Q: How does an antibody grip a mostly helical surface where acidic and basic side chains lie among aromatic rings and small alanines? That is the problem posed by this site on a bacterial TrpR-family protein, YerC/YecD.

The target sequence is: MELEKQLQSKETRELARAILRLRNEEEALMFFRDLFTLEELADASRRWAVARMLEKKMTFDEIERKTGMSSATIARVNYWIHHGMGGYKLMLKRCS

The starting antibody Fv is: VH: EVQLVQSGAEVKKPGASVKVSCKASGYTLTESIIHWVRQAPGQGLEWIGGIIPANGYTKYRQKFQGRVTMTADTSTSTVYMELSSLRSEDTAVYYCARLPLFNGDYYEVDPLDVWGQGTLVTVSS VL: DVQVTQSPSSLSASVGDRVTITCRSSQSLLRGFGKNVLSWYLHKPGKAPQLLIYEASNRASGVPDRFSGSGSGTDFTLTISSLQPEDFATYYCMQAYTSPLTFGQGTKVEIK

Predicted starting complex, target first:
């Protein structure tokens, strides 16, 4: 579980604390645009959209058509909702 | 050791069906997608389709749609590919291969990292 | 469908030679975080294909460092820096960016 060890690093914790200081959508967009490339941000945004569609019980075929994401990517988001750190479930609940 | 072990060679007549098994060991089958790939004599590798064992979702290459069925039995850690209405051009070695959903460091890794030994299916009239 | 095309289809080489095989995709295979969804496989008659390179440039576990991959977007290269007797085989690139998964036609590397 080397990924979990990365979550304990000073750099990762400092980034998480900075995210907690964002006050609104505009500030989040500014920070994410500076932090990520456009491609990275688009990819993360599509994964979040897939997670929301899975919560709404959309089929994999429907999600593929709407997003252009591969079935492997959709399967990975679905897997991580159930077996990850619980972050998807947490935010799906808060944003519902 | 992660392994995929396939059923033995088959000889079939045109119009028949074949069902090839692929048993996983050394990891949990539902942590993967299983793809099927074949190689006809003198040809390259051709993707047939794939199955997500965790929920049974399947996707097939269009040319096989209607003739192929993939299933998974998680209790025996085995996936199956059944190809019907066999023709001589279906003579090939059929492989199952794993696409892992979780690989520790990166969750967007899409290689076929473990392959079965292959199953020769011969269709002759 | 995304097409991937290999060049050359075959080559003859001697032990110790540097070998270069190219793979060209009909569209970009670049996904987020700079990841190219292209892999390379080695296939010998009577054996299962073996993963060599994933994400265009990462060697799979146990693959010797004489194998290297490079490229991004649409153009990719597999290089064998000093060919060994066990490297005579057919090599395939594969894209998994989108379904259907597609392989190059293969490059057969033969002993001269």

A: It has to cover nonpolar surface while finding partners for the charges it takes out of water. All structures here, and all verdicts on whether binding rises, falls or holds, are computed rather than measured. Numbering runs sequentially along each chain; binder residues are marked VH or VL, and unmarked residues are the target's.

Q: With VH L101V/G104W/E108H and VL F33K, would the binder hold on more firmly?

A: No, less firmly, by prediction. At the start, VH Leu101 in CDR-H3 rests against Ala75 and Arg76, VH Glu108 forms a salt bridge with Arg47, VH Gly104 grazes Leu3, and VL Phe33 lies against Glu40. The candidate has no reliable pose, so the cause is unclear.

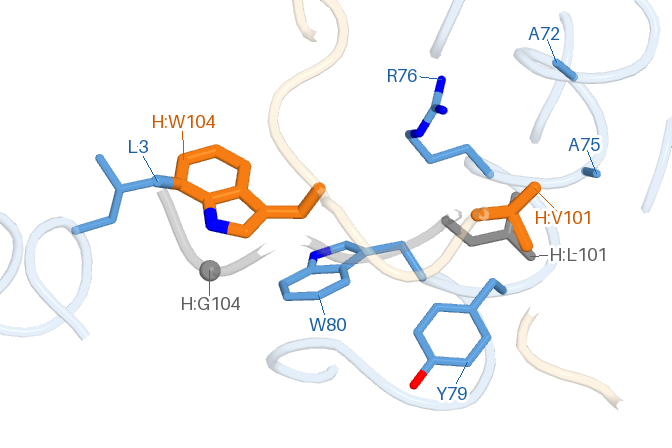
VH L101V/G104W near the target's Leu3, Ala75 and Arg76, with old side chains gray, new ones orange and target residues blue. Throughout, dashed lines are the polar contacts of just the one model drawn; the text counts only contacts that most of the models share.

Q: Is the variant with VH Y57H and VL F33R a weaker or stronger partner?

A: Apparently neither, in the model, so the starting sequence remains the working design. In CDR-H2, VH His57 keeps the tyrosine's contact with Phe60 but loses Ser71 and the hydrogen bonds to Asp61 and Glu64. VL residue 33 trades contact with Glu40 for a backbone hydrogen bond to Glu39, which may compensate.

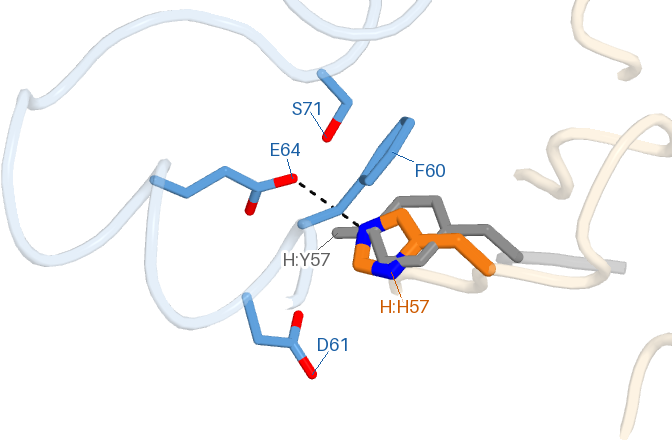
VH Y57H with the target's Phe60, Asp61, Glu64 and Ser71.

Q: Is VH N55V/P111E an upgrade?

A: Yes, a large predicted upgrade, and it becomes the working design. VH Asn55 only brushes Phe60, whereas valine packs against it, plausibly because a nonpolar side chain suits the ring better than an amide. VH residue 111 has no lasting contact either way, though an indirect effect is possible. Elsewhere, VH Glu108 gains contact with Arg76, and VL Phe33 with Glu39 and Asp43, while VH Tyr57 loses its hydrogen bond to Glu64.

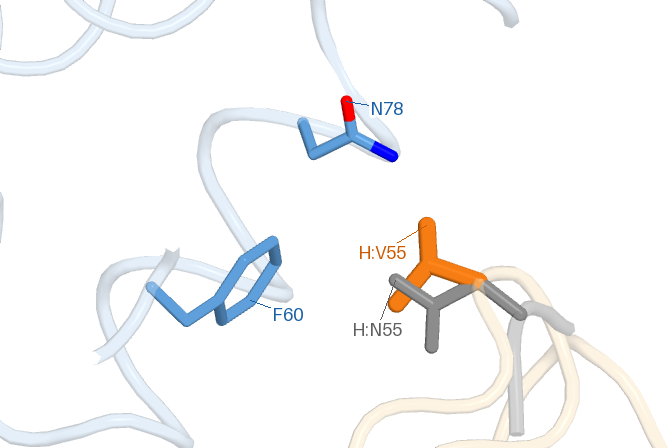
VH N55V beside the target's Phe60 and Asn78.

Q: Would VH V55I with VL F33Y make the binder better?

A: Probably not; the prediction looks worse. VH Ile55 still sits against Phe60. In CDR-L1, VL Tyr33 keeps Asp43 but loses Glu40 and the backbone hydrogen bond to Glu39. Either the added bulk or the new hydroxyl could be responsible.

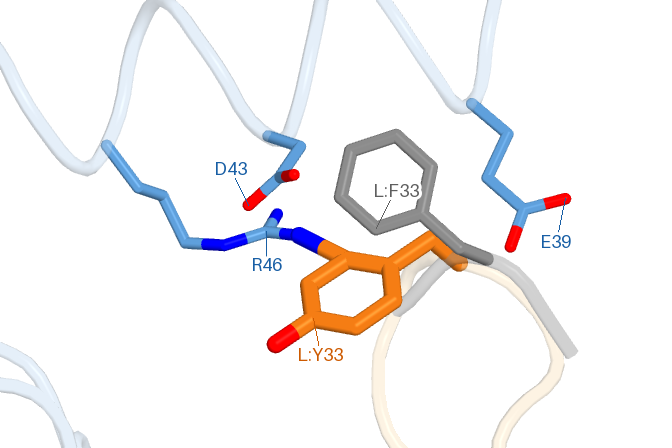
VL F33Y near the target's Glu39, Asp43 and Arg46, with the old binder laid onto the new pose.

Q: Does VH E108S/V109F bring about stronger binding than the working design's?

A: No, predicted binding weakens. Short, neutral VH Ser108 loses the Arg47 salt bridge and scarcely reaches Arg76, while VH residue 109 keeps its backbone hydrogen bond to Arg76. VH Tyr107 moves against both arginines, but VH Leu101 leaves Tyr79 and VH Phe102 leaves Arg76. The lost charge pair is a likely contributor.

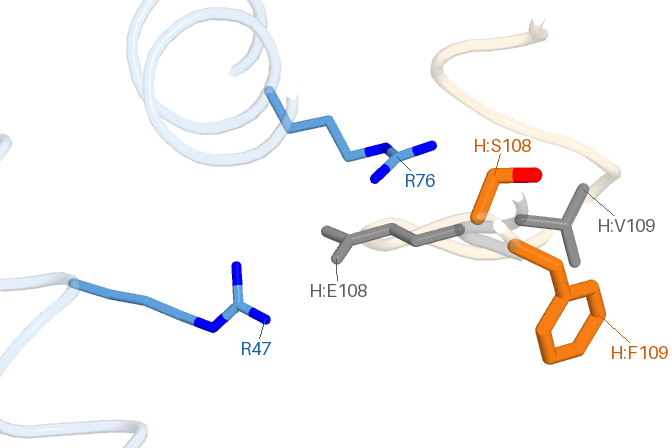
VH E108S/V109F with the target's Arg47 and Arg76.

Q: Would VH V55N/L101I likely compromise the binder's hold?

A: Yes, severely, according to the prediction. Back as asparagine, VH residue 55 hardly meets Phe60. VH Ile101 touches Ala75 as well as Arg76 and Tyr79, but lacks the leucine's backbone hydrogen bond to Arg76. The pose shifts, and VL Phe33 loses Glu39 and Asp43. This fits a benefit from VH Val55, though isoleucine's branching near the backbone may also disturb CDR-H3.

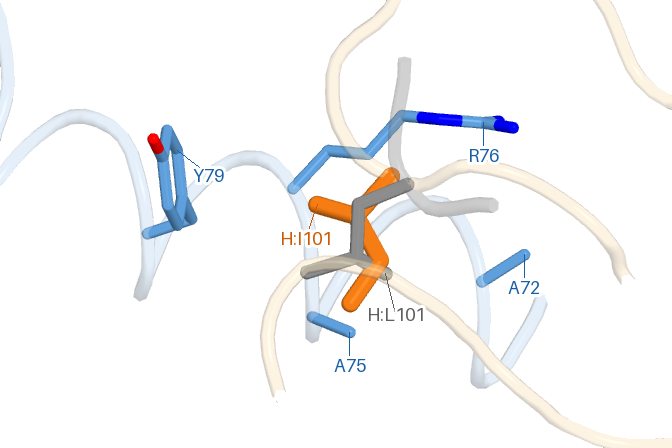
VH L101I among the target's Ala72, Ala75, Arg76 and Tyr79.

Q: With VH L99N/P100T, would the grip be firmer?

A: No, it is expected to be less firm. VH residue 99 still skims Arg76, and VH residue 100 keeps its backbone hydrogen bond to it. The losses come next door: VH Leu101 gives up its Arg76 hydrogen bond and Tyr79 contact, and VH Phe102 leaves Arg76. Proline's rigidity may shape this loop. New contacts from VH Tyr57 to Glu64 and VH Tyr106 to Arg76 apparently do not compensate.

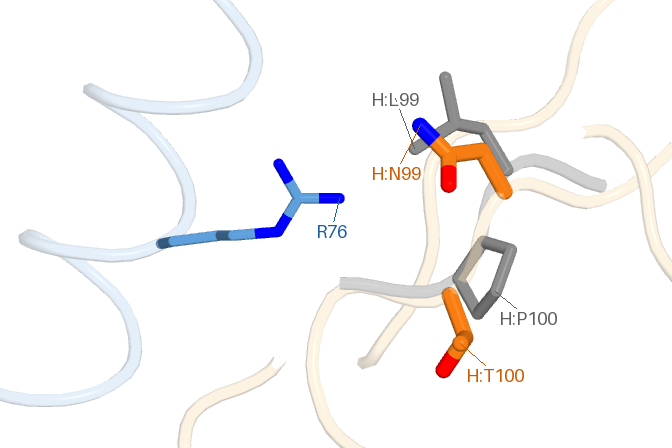
VH L99N/P100T beside the target's Arg76.

Q: Is the VH I33W/L101T/Y106N/D110Y variant a weaker or stronger partner?

A: Far weaker, it appears from the model. In the working design, VH Ile33 in CDR-H1 covers Ala72, VH Leu101 engages Arg76 and Tyr79, VH Tyr106 meets Trp80, and VH Asp110 forms a salt bridge with Arg76. Crowding at the alanine or loss of the charge could hurt, but no dependable pose is available to show it.

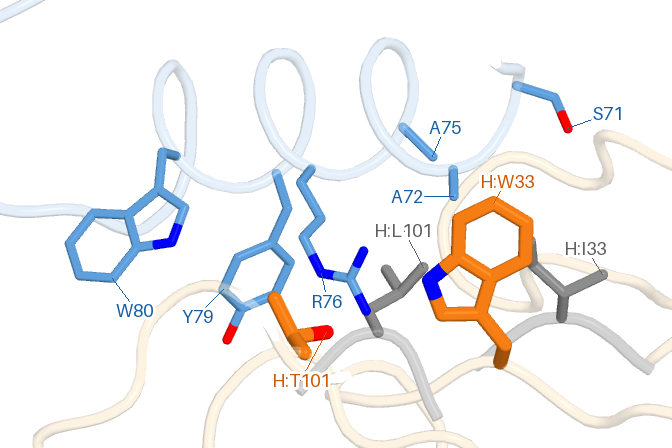
VH I33W/L101T near the target's Ala72, Arg76 and Tyr79.

Q: Is VH Y106R/E108P an upgrade?

A: No, a predicted downgrade. VH Arg106 loses the tyrosine's contact with Trp80 and only grazes the like-charged Arg76. VH Pro108 lies against Ala72 and Arg76 but cannot pair with Arg47. The pose shifts, adding contacts at Ala72 and Asp61 while VH Pro100 loses its Arg76 hydrogen bond and VH Leu101 its packing against Arg76 and Tyr79. The new contacts seem a poor exchange.

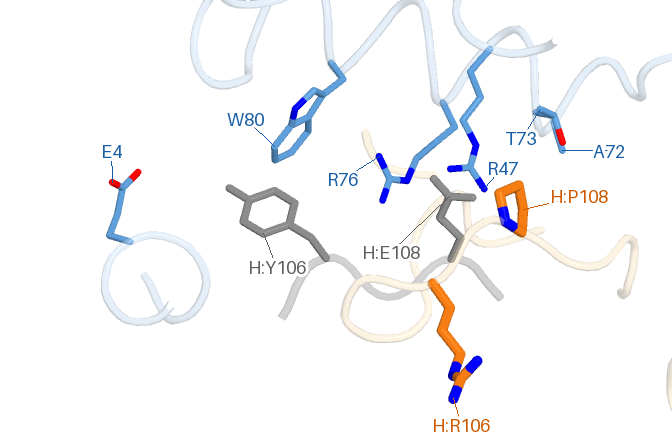
VH Y106R/E108P with the target's Arg47, Ala72, Arg76 and Trp80.

Q: Would VH Y57K/F102W/Y106M/V109D make the binder better?

A: Probably not; it is predicted to be far worse. The substitutions replace VH Tyr57 at Phe60 and Asp61, VH Phe102 at Arg76, Tyr79 and Trp80, and VH Tyr106 at Trp80, along with VH Val109, whose backbone bonds to Arg76. Disrupted aromatic packing is plausible, but the candidate's pose is too uncertain to tell.

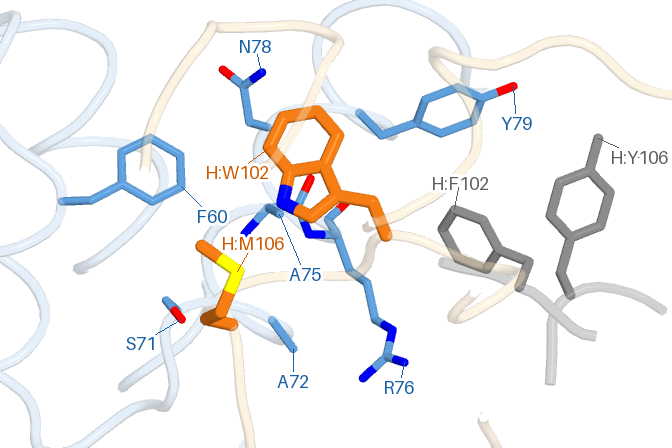
VH F102W/Y106M near the target's Arg76 and Tyr79, with the variant laid onto the earlier design's pose.

Q: Does VH E31D with VL L30H bring about stronger binding?

A: Yes, stronger binding is predicted, and both substitutions enter the working design. VH Glu31 packs against Tyr79 and hydrogen-bonds to it, whereas the shorter aspartate hardly reaches it. VL His30 brushes Glu39, where leucine has no stable contact. These contacts do not explain the gain.

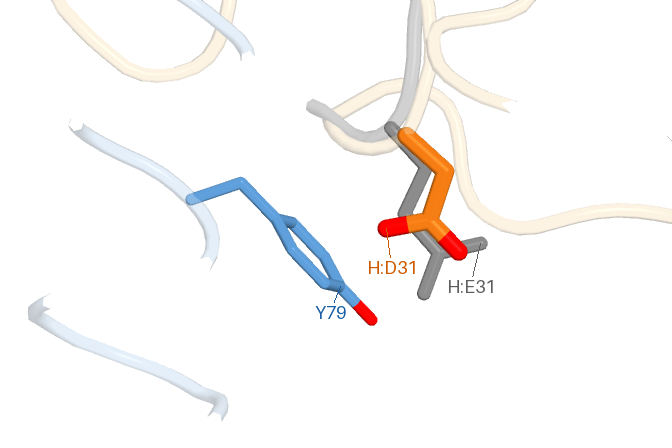
VH E31D beside the target's Tyr79.

Q: Would VH G104D/Y107T with VL F33G/P100V likely compromise the hold?

A: Unlikely; the modelled hold tightens, and this becomes the working design. VL Gly33 gives up the phenylalanine's contacts with Glu39, Glu40 and Asp43, keeping only a faint touch on Glu39. The other substituted positions make no steady contact before or after. However, VL Ser99 in CDR-L3 gains hydrogen bonds to Glu64 and to Ser71, including its backbone. The loops may settle differently, but no single substitution can be credited.

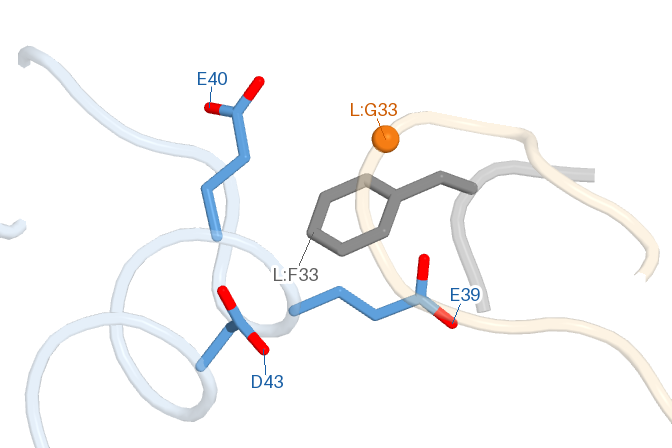
VL F33G with the target's Glu39, Glu40 and Asp43.

Q: With VH K59R/E108M, would the binder hold on more firmly?

A: No, far less firmly, by prediction. VH residue 59 switches its salt bridge from Asp61 to Glu64. VH Met108 preserves packing against Arg76 but has no charge to offer Arg47. That suggests the carboxylate matters beyond filling space, although the switched salt bridge may cost something too.

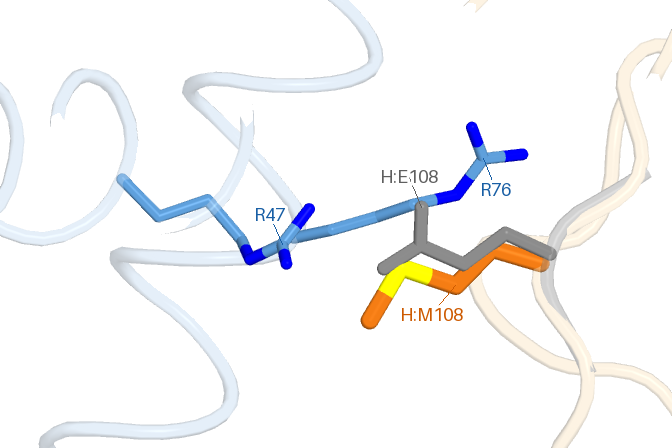
VH E108M near the target's Arg47 and Arg76.

Q: Is the VL H30L/V37L variant a weaker or stronger partner?

A: Apparently neither, as computed, so the working design stays. There, VL His30 now hydrogen-bonds to Glu39, and leucine loses that bond. VL residue 37 has no steady contact in either form, while VH Tyr106 picks up Tyr79. The histidine's bond seems either minor or offset.

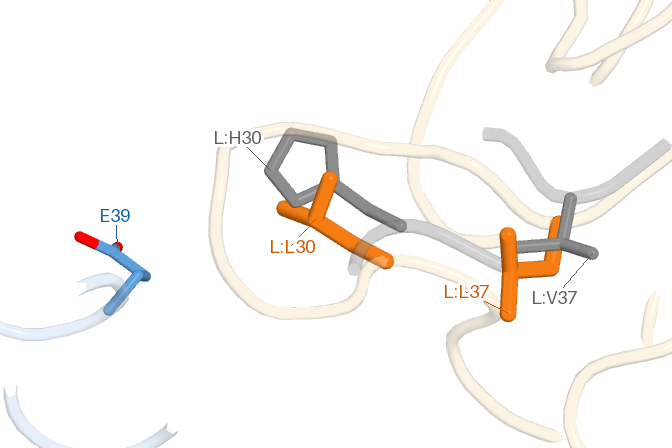
VL H30L/V37L with the target's Glu39.

Q: Is VH I52T/D110G an upgrade?

A: No, a large predicted downgrade. VH Ile52 fits against Phe60, Ser71 and Ala75, while the smaller, more polar threonine only skims Ala75. VH Gly110 loses the Arg76 salt bridge. Despite some new contacts elsewhere, VH Phe102 and VH Glu108 also come off Arg76, and VH Phe102 off Trp80. Lost packing and lost charge pairing could both contribute.

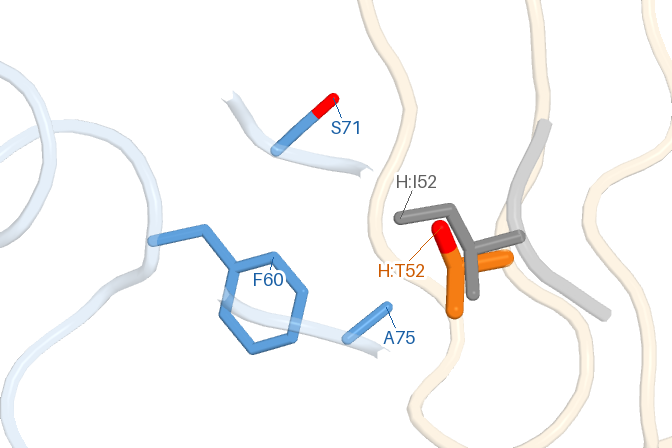
VH I52T among the target's Phe60, Ser71 and Ala75.

Q: Which design comes out best overall?

A: The one carrying VH E31D/N55V/G104D/Y107T/P111E and VL L30H/F33G/P100V. It is predicted to be far better than the start, with a confidently modelled interface.

Its sequence is: VH: EVQLVQSGAEVKKPGASVKVSCKASGYTLTDSIIHWVRQAPGQGLEWIGGIIPAVGYTKYRQKFQGRVTMTADTSTSTVYMELSSLRSEDTAVYYCARLPLFNDDYTEVDELDVWGQGTLVTVSS VL: DVQVTQSPSSLSASVGDRVTITCRSSQSLHRGGGKNVLSWYLHKPGKAPQLLIYEASNRASGVPDRFSGSGSGTDFTLTISSLQPEDFATYYCMQAYTSVLTFGQGTKVEIK

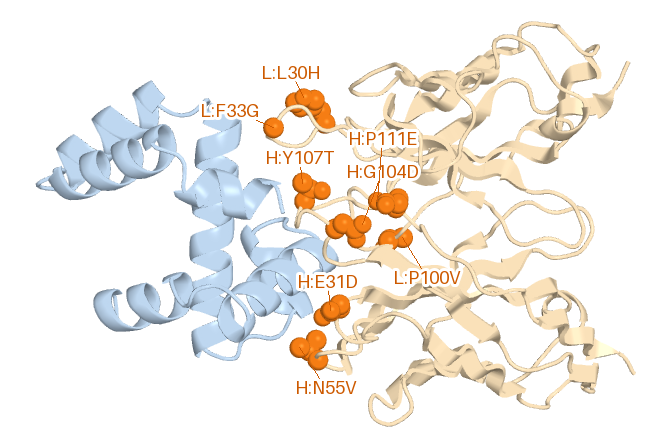
The whole final complex, with the target pale blue, the binder pale orange and side chains that differ from the start as orange spheres.

Q: What does this target want from a binder?

A: The predictions favor an acidic CDR-H3 facing the arginines, with VH Glu108 pairing with Arg47 and VH Asp110 with Arg76. The backbones of VH Pro100, VH Leu101 and VH Val109 also bond to Arg76, while the nonpolar side chains of VH Leu101 and VH Phe102 cover it and Tyr79, the phenylalanine reaching Trp80 too.

Around Phe60, they favor aliphatic VH Ile52 and VH Val55 beside aromatic VH Tyr57, with VH Lys59 pairing with Asp61 and VH Ile33 covering Ala72. Small, polar VL Ser99 serves Glu64 and Ser71, whereas the ring at VL position 33 appears dispensable.

They disfavor removing either arginine-pairing acid, putting a beta-branched residue at VH position 101, replacing VH Pro100, or making VH positions 52 and 55 polar. Each of those warnings is an inference from candidates carrying several substitutions at once.